# Reading a nanobody interface, edit by edit

A phenylalanine sits in a loop of the target, directly after a glutamate, placing an oily ring beside a negative charge. Together with two helices and another loop, this pair forms the site studied here on a bacterial fatty acid kinase subunit A-like middle domain-containing protein.

Target sequence: MRRYVLEFVLDTHNASLETIRNSLVEFGDCLQISRINQETAGDSESFKIQIQTEEPTAIFDICSEFGRIKSVKINENGG

Starting nanobody (VHH): EVQLVESGGGLVQAGGSLGLSCSASGLTSSIVFTGWYRQAPGKQREFVARIFKSGVTRYADTVKGRFTISRDNAKNTVYLQMNSLKPEDTAVYYCSSTTPQGGEYWGQGTLVTVSS

Backbone model:
């Protein structure tokens, strides 16, 4: 299986960081989730997500249930 | 509000098969994933399998290759097909559904006993 380094932004209205982490942790390694500065309005949150995975489609399918995926960078591993 | 009801538990011989069902009612449109967990007497509850709204699945290593989780959206029902059962699979099996906010709904559980 090819291994990918994924980096993207997830804009969500009502998903918690813990739920996002728990949904993704079994699909890859080096999972990092950080909150991006959000606008002052309401419940909207944006998360920067980085993960190394052999299953990039699964990551995106799961995340689409939480919100809108933006700013996608996908690198195959150097080899 | 979501209500979950498990069914299909019972007594089965080692090496046999059993199918569990988890029927959901209420406002199910907000559920991100549904999973099966089990708890044997005197032990902590452990993860068994999970299915996301997208259809992506995951399994605990101890059941991988033997158990299959699936969903029938028309019936709002999640299934756990258990094959090649072992005595160590004996437990109360619970289904649970999780919201994007991390809220959880739980069923009452169904007992599975695997005799040698």
């Amino acid at each position: 299986m090819r291994r990918y380094v994924l980096e993207f932004v997830l804009d969500t209205h009502n998903a918690s960081l813990e739920t996002i982490r728990n949904s993704l942790v079994e699909f890859g390694d080096c999972l990092q989730i950080s909150r991006i500065n959000q606008e002052t309005a309401g419940d909207s949150e944006s998360f920067k997500i980085q993960i190394q995975t052999e299953e990039p489609t699964a990551i995106f399918d799961i995340c689409s249930e939480f919100g809108r995926i933006k700013s996608v960078k996908i690198n195959e591993n150097g080899g | 509000e979501v209500q979950l009801v498990e069914s299909g538990g019972g007594l089965v011989q080692a090496g046999g098969s059993l199918g569990l069902s988890c029927s959901a009612s209420g406002l199910t449109s907000s559920i991100v994933f549904t999973g099966w967990y089990r708890q044997a007497p005197g032990k902590q509850r452990e993860f068994v399998a999970r299915i996301f709204k997208s259809g992506v699945t995951r399994y605990a290593d101890t059941v991988k290759g033997r158990f299959t989780i699936s969903r029938d959206n028309a019936k709002n029902t999640v299934y756990l097909q258990m094959n090649s059962l072992k005595p160590e699979d004996t437990a109360v099996y619970y289904c649970s559904s999780t919201t994007p906010q991390g809220g959880e709904y739980w069923g009452q559980g169904t007992l599975v006993t695997v005799s040698s």

Every structure and binding outcome described here was computed rather than measured. Numbering runs sequentially along each chain, not by an antibody scheme, and residues belong to the nanobody unless marked as the target's.

In the starting model, CDR2 lay across target S23, F27 and I62, and its R58 reached target E26 and E55. CDR1 touched target F66 through V32, while CDR3 ran along target N14 to T19. Each candidate was compared with the parent sequence, the best design up to that point.

## Contacts at the rim

The first candidate carried F33->Y/T57->I, and the predicted verdict was a gain. In CDR1, F33 had grazed target S23, and tyrosine also brushed target N22, polar surroundings that may suit its hydroxyl. In CDR2, I57 lost threonine's faint contact with target F27. Such small differences hardly explained the gain or assigned it to either edit. Both entered the parent sequence.

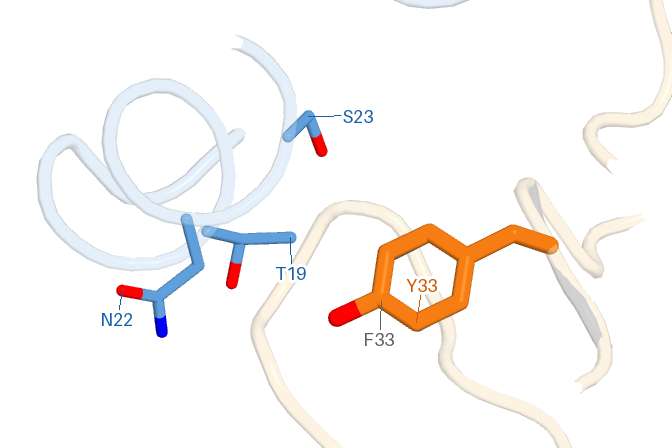
F33->Y near target T19, N22 and S23, with the old side chain gray, the new one orange and target residues blue. Here and below, any dashes link polar atoms that lie close in one sampled model; a bond that most other predictions lack is treated as absent in the text.

What Q101->N produced in CDR3 was essentially unaltered predicted binding. Glutamine had rested against target N14 and hydrogen-bonded to its backbone. The shorter asparagine stayed against N14 and bonded backbone to backbone, apparently an even trade. The parent sequence kept Q101.

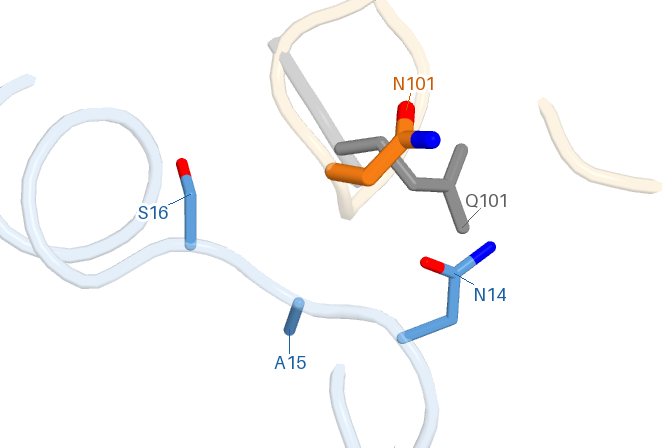
Q101->N beside target N14, A15 and S16.

## The patch around target F27 and I62

The sequence containing F52->K was predicted to bind far more loosely. This CDR2 phenylalanine had lain against target S23, F27, I62 and E65, whereas the lysine variant could not be placed reliably. A flexible, charged chain was probably a poor substitute for a ring on this largely nonpolar patch. F52 stayed.

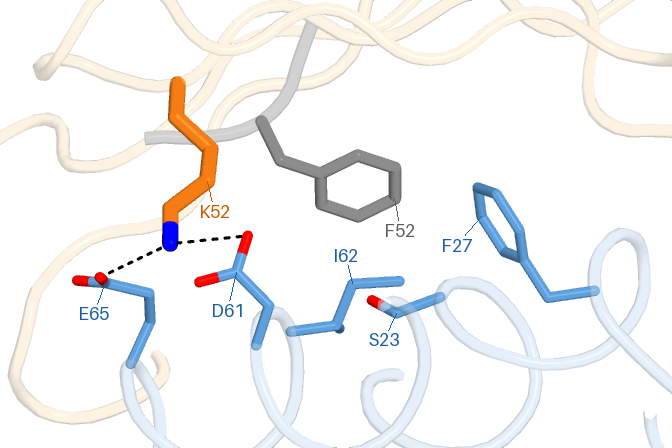
F52->K among target S23, F27, D61, I62 and E65.

For F52->Y/S54->N, the computed effect was strongly unfavorable. Nearby in CDR2, S54 had touched target D61 and hydrogen-bonded to target E65, but the variant had no dependable bound structure. Tyrosine's hydroxyl may have crowded the patch, or asparagine may have fitted badly at its edge. Neither edit was kept.

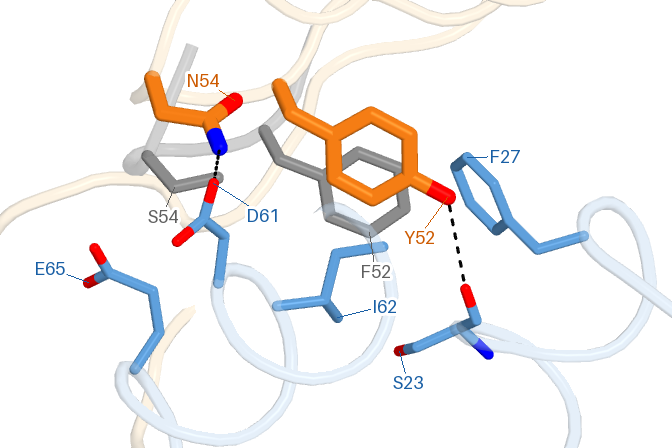
F52->Y/S54->N near target S23, F27, D61, I62 and E65.

## The target's N14 loop and the helix beyond it

The model suggested that P100->M/Q101->E, both in CDR3, enhanced recognition of the target. Methionine preserved proline's contacts with target A15 and F66 and its backbone hydrogen bond to target S16, while adding contact with target N14 and a backbone bond to target T19. E101 only skimmed target N14, S16 and T19. A longer hydrophobic side chain plausibly helped, although its share was not isolated. Both edits joined the parent sequence.

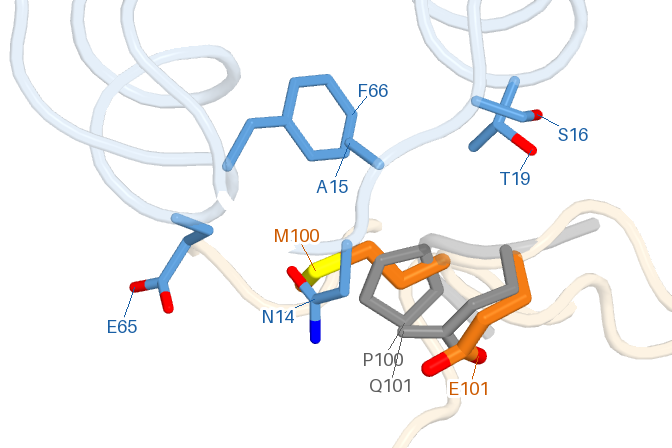
P100->M/Q101->E beside target N14, A15, S16, T19 and F66.

The Y33->I variant's predicted affinity decreased. Isoleucine pressed against target S23, where tyrosine had only brushed N22 and S23, and R50 gained packing against target E26. Closer contact therefore did not explain the result. The ring may have supported the shape of the nanobody's own loops, and Y33 was retained.

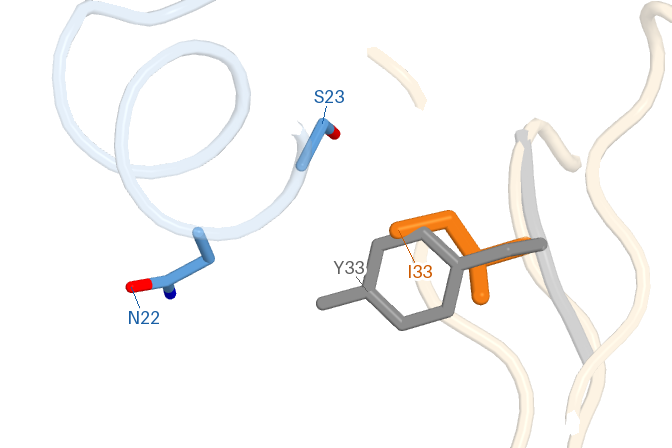
Y33->I beside target N22 and S23.

## Around target E26

With R58->Y in CDR2, the computed verdict was a large loss. Arginine had lain along target E26 and F27 and formed salt bridges with target E26 and E55. The tyrosine variant gave no trustworthy complex, leaving open whether lost charge or a rigid, bulky ring was responsible. The edit was dropped.

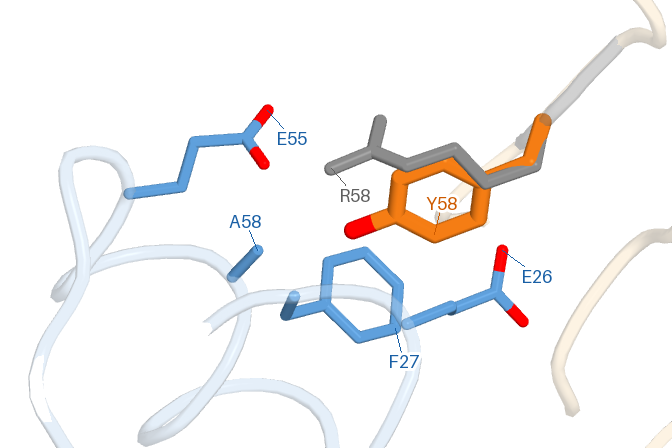
R58->Y, with the variant overlaid on the earlier design's pose, near target E26, F27 and E55.

R50->S/T98->S produced much weaker predicted binding. R50 in CDR2 had formed a salt bridge with target E26, and T98 in CDR3 had lightly touched target T19. Neither serine held a steady contact. Losing the charge pair was the more obvious suspect, but the edits were not separated. Both were discarded.

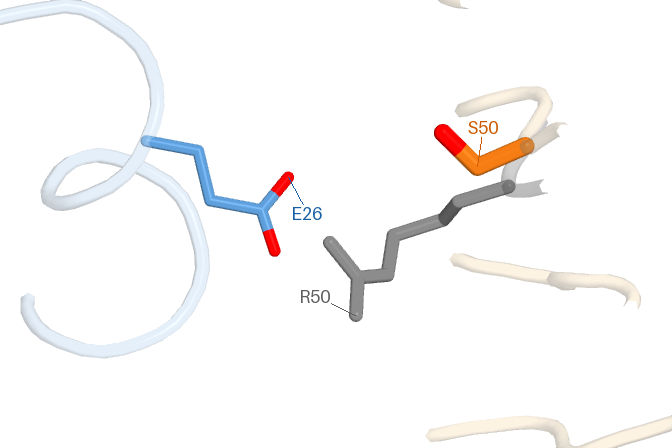
R50->S near target E26.

## CDR2 along the target's D61 helix and F27 loop

The sequence containing S54->A bound with about the same modelled tightness. Alanine rested on target D61 just as serine had, suggesting that the hydroxyl contributed little there. The parent sequence kept serine.

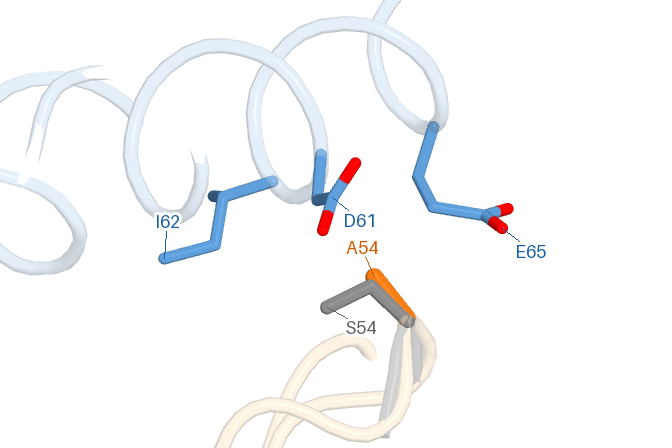
S54->A near target D61, I62 and E65.

The predicted effect of S54->M/G102->T was highly unfavorable. Methionine extended from target D61 to I62, and framework F47 gained contact with target E26. However, V56 lost target A58, R58 lost its bridge to target E55, and threonine in CDR3 lacked glycine's backbone hydrogen bond to target T19. Added bulk at either position may have shifted the nanobody. The pair was rejected.

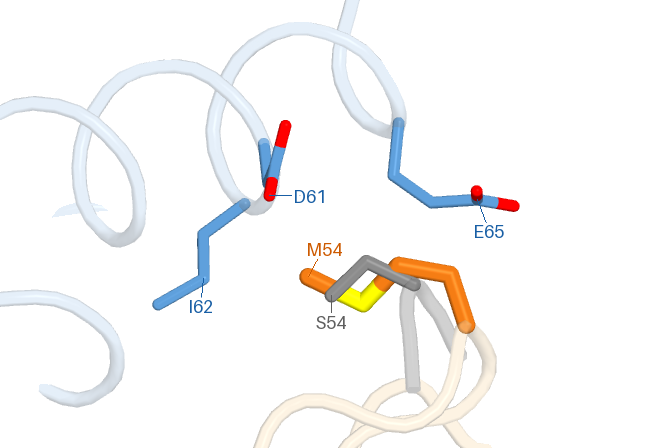
S54->M near target D61, I62 and E65.

According to the model, Y33->Q/V56->F greatly hindered recognition. Glutamine made no lasting target contact. In CDR2, V56 had fitted against target F27, A58 and I62; phenylalanine exchanged I62 for D61, and R58 lost its bridge to target E26. The new ring may have been too large, though removing Y33 could also have hurt. Neither edit advanced.

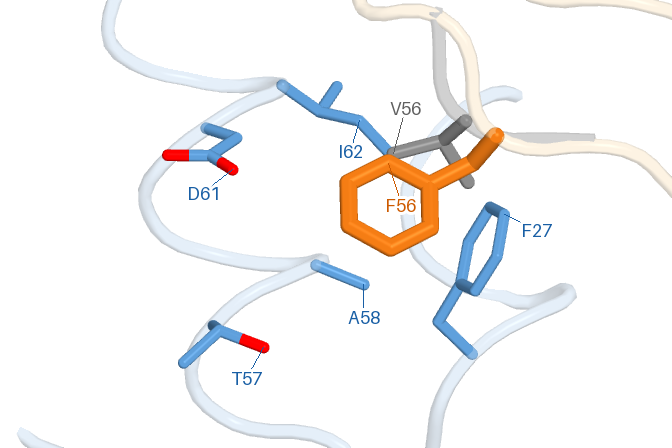
V56->F among target F27, A58, D61 and I62.

Computed affinity fell sharply for F52->E/T99->H, which had no reliable bound arrangement. F52 had covered target S23, F27 and I62, and the backbone of T99 in CDR3 had bonded to target T19. A carboxylate on a nonpolar patch ringed by acids was a likely liability, although histidine may have contributed. The parent sequence stood.

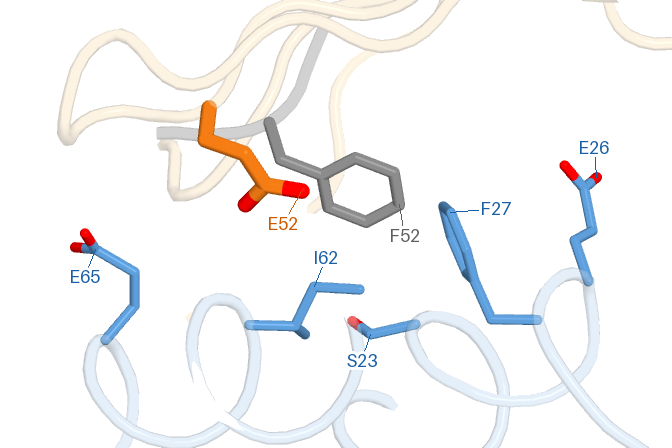
F52->E near target S23, E26, F27, I62 and E65.

For S54->A/R58->L, the predicted verdict was neutral. Alanine again touched target D61. Leucine stayed against target E26 and F27 without arginine's salt bridges, while R50 traded its own bridge to E26 for a hydrogen bond to the backbone of target N22. Charge at position 58 thus seemed dispensable, pointing to shape as tyrosine's earlier problem. These edits were not adopted.

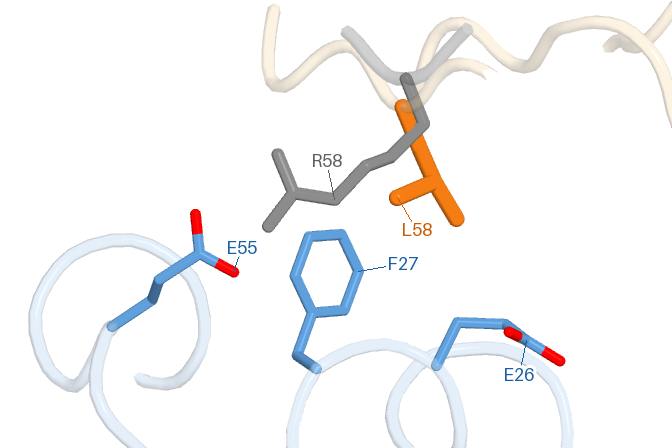
R58->L near target E26, F27 and E55.

## CDR3 beside target T19, and the neighboring CDRs

What K53->Y/G102->K produced was far weaker modelled binding. Tyrosine in CDR2 still touched target E65 but removed a positive charge beside it. K102 kept the backbone bond to target T19 and added contact with target E18. The contacts offered no clear cause, though lost charge or lost glycine flexibility could have mattered. Both edits were set aside.

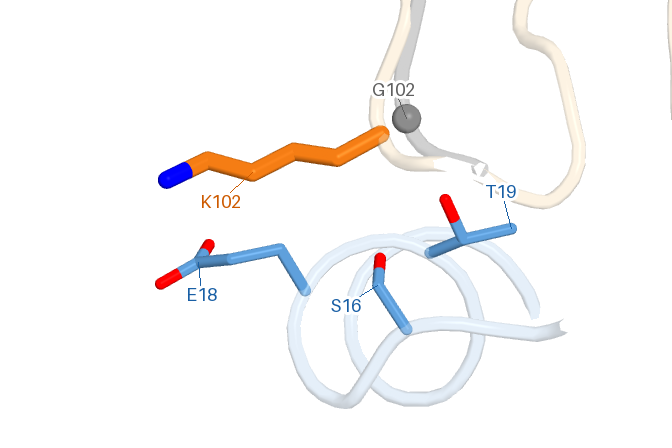
G102->K near target S16, E18 and T19.

The sequence containing I57->T/M100->R was expected to bind about as tightly as before. Neither residue at 57 touched the target steadily. Arginine retained the contacts with target S16 and F66 and hydrogen-bonded to the backbones of target H13, N14 and F66. Packing on target A15 disappeared, as did the bonds from positions 100 and 102 to target T19 and the R58 bridge to target E26. Gains and losses may have cancelled, and the parent sequence was unchanged.

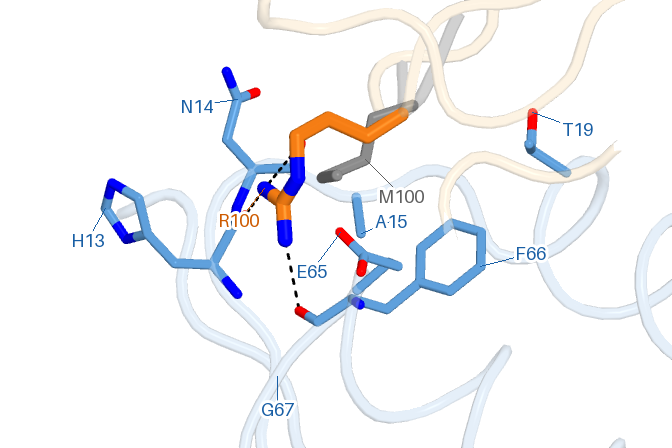
M100->R among target H13, N14, A15, E65 and F66.

Y33->K/T99->D was strongly unfavorable in the prediction. Two charges replaced residues that had brushed target N22 and S23 and bonded to target T19. With no credible complex to inspect, the cause remained uncertain, and neither edit was carried forward.

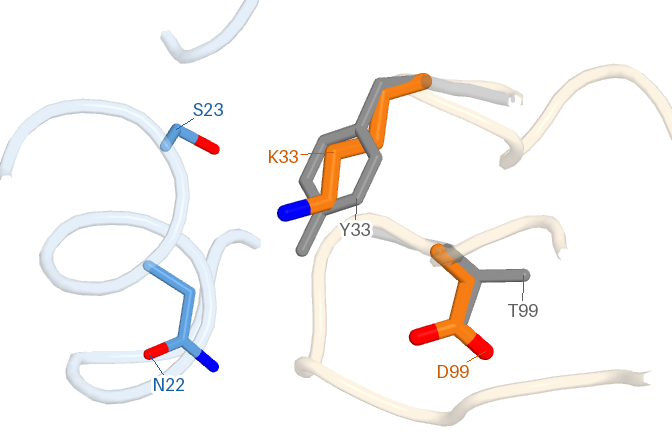
Y33->K/T99->D, with the variant overlaid on the earlier design's pose, near target N22 and S23.

The model suggested that V32->F/G102->S severely hindered recognition. Phenylalanine in CDR1 spread from target F66 to I62 and E65. Serine kept the backbone bond to target T19, added hydrogen bonds to target S16 and T19, and touched target E18, while M100 lost target A15. The extra contacts did not account for the decline and may have come with strain. The pair was dropped.

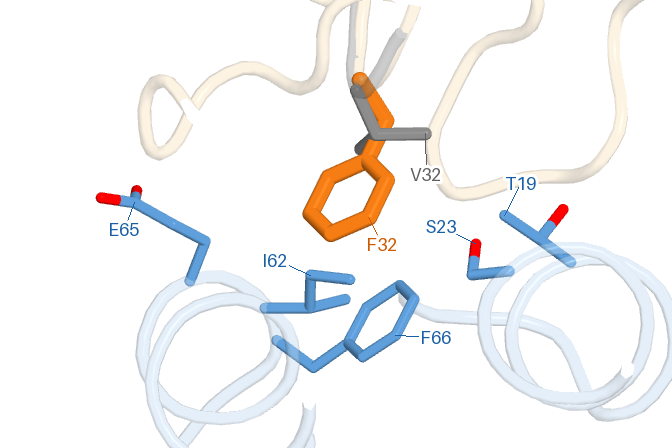
V32->F near target S23, I62, E65 and F66.

## The target's E26 and N14 loops

The R58->S variant's predicted affinity increased. Serine gave up arginine's packing on target E26 and F27 and both salt bridges, making just a hydrogen bond to E26. Exposed salt bridges often yield little once lost hydration and flexibility are paid for, which could explain why a small polar residue did better and leucine had been tolerated. S58 entered the parent sequence.

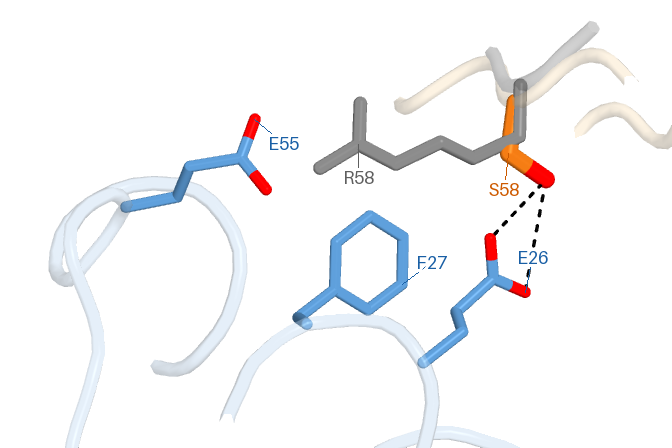
R58->S near target E26, F27 and E55.

For M100->L, the computed verdict was a gain. Leucine kept the packing on target A15 and F66 and the backbone bond to target S16. It lost methionine's contacts with target N14 and T19, and hydrogen bonds from E101 to target N14 and G102 to target T19 also vanished. The contacts alone did not explain the improvement, but a less flexible hydrophobic side chain may have settled more cheaply against F66. L100 was kept.

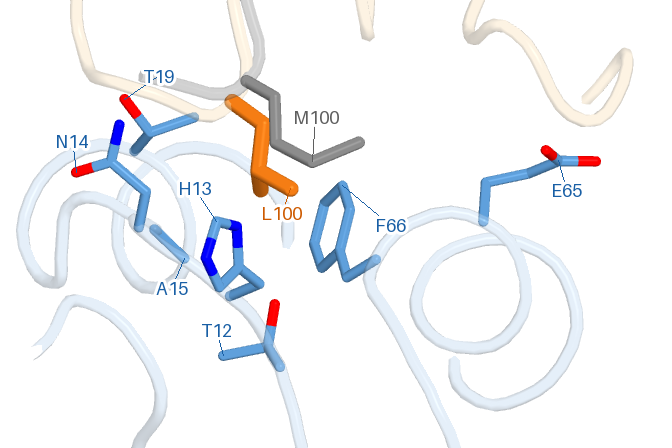
M100->L among target N14, A15, T19, E65 and F66.

## What the target wants from a binder

The best design combined F33->Y/T57->I/R58->S/P100->L/Q101->E. It was predicted to bind far better than the starting nanobody, with a confidently modelled interface.

Final sequence: EVQLVESGGGLVQAGGSLGLSCSASGLTSSIVYTGWYRQAPGKQREFVARIFKSGVISYADTVKGRFTISRDNAKNTVYLQMNSLKPEDTAVYYCSSTTLEGGEYWGQGTLVTVSS

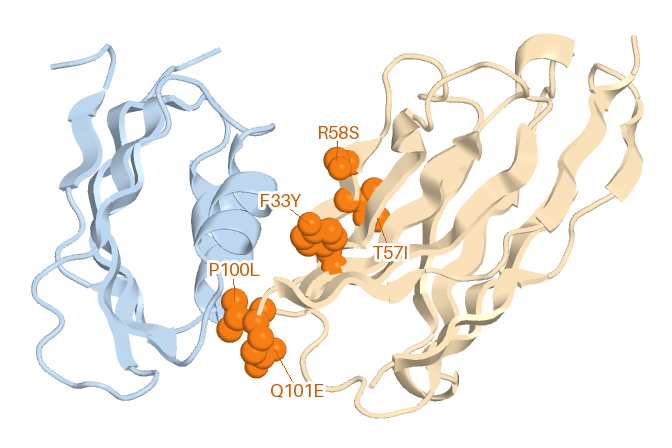
The final complex, with the target pale blue, the nanobody pale orange and side chains that differ from the start as orange spheres.

The predictions favored a hydrophobic center, with F52 on target S23, F27 and I62 and a compact V56 on target F27, A58 and I62. Every candidate that replaced F52 fared far worse. At target F66, they favored V32 and leucine at 100, whose backbone also bonded to target S16 while E101 rested on target N14.

Around target E26, the preferred arrangement was a salt bridge from R50 and a hydrogen bond from a small S58. K53 lay beside target E65, serine or alanine served against target D61, and tyrosine outperformed isoleucine at 33.

The predictions argued against charge at 52 and a bulky ring at 58. They also discouraged enlarging V32, S54 or V56, or replacing R50, K53, T99 or G102, although that evidence came only from paired edits. Overall, they favored side chains that fitted the available space over those that simply made more contacts.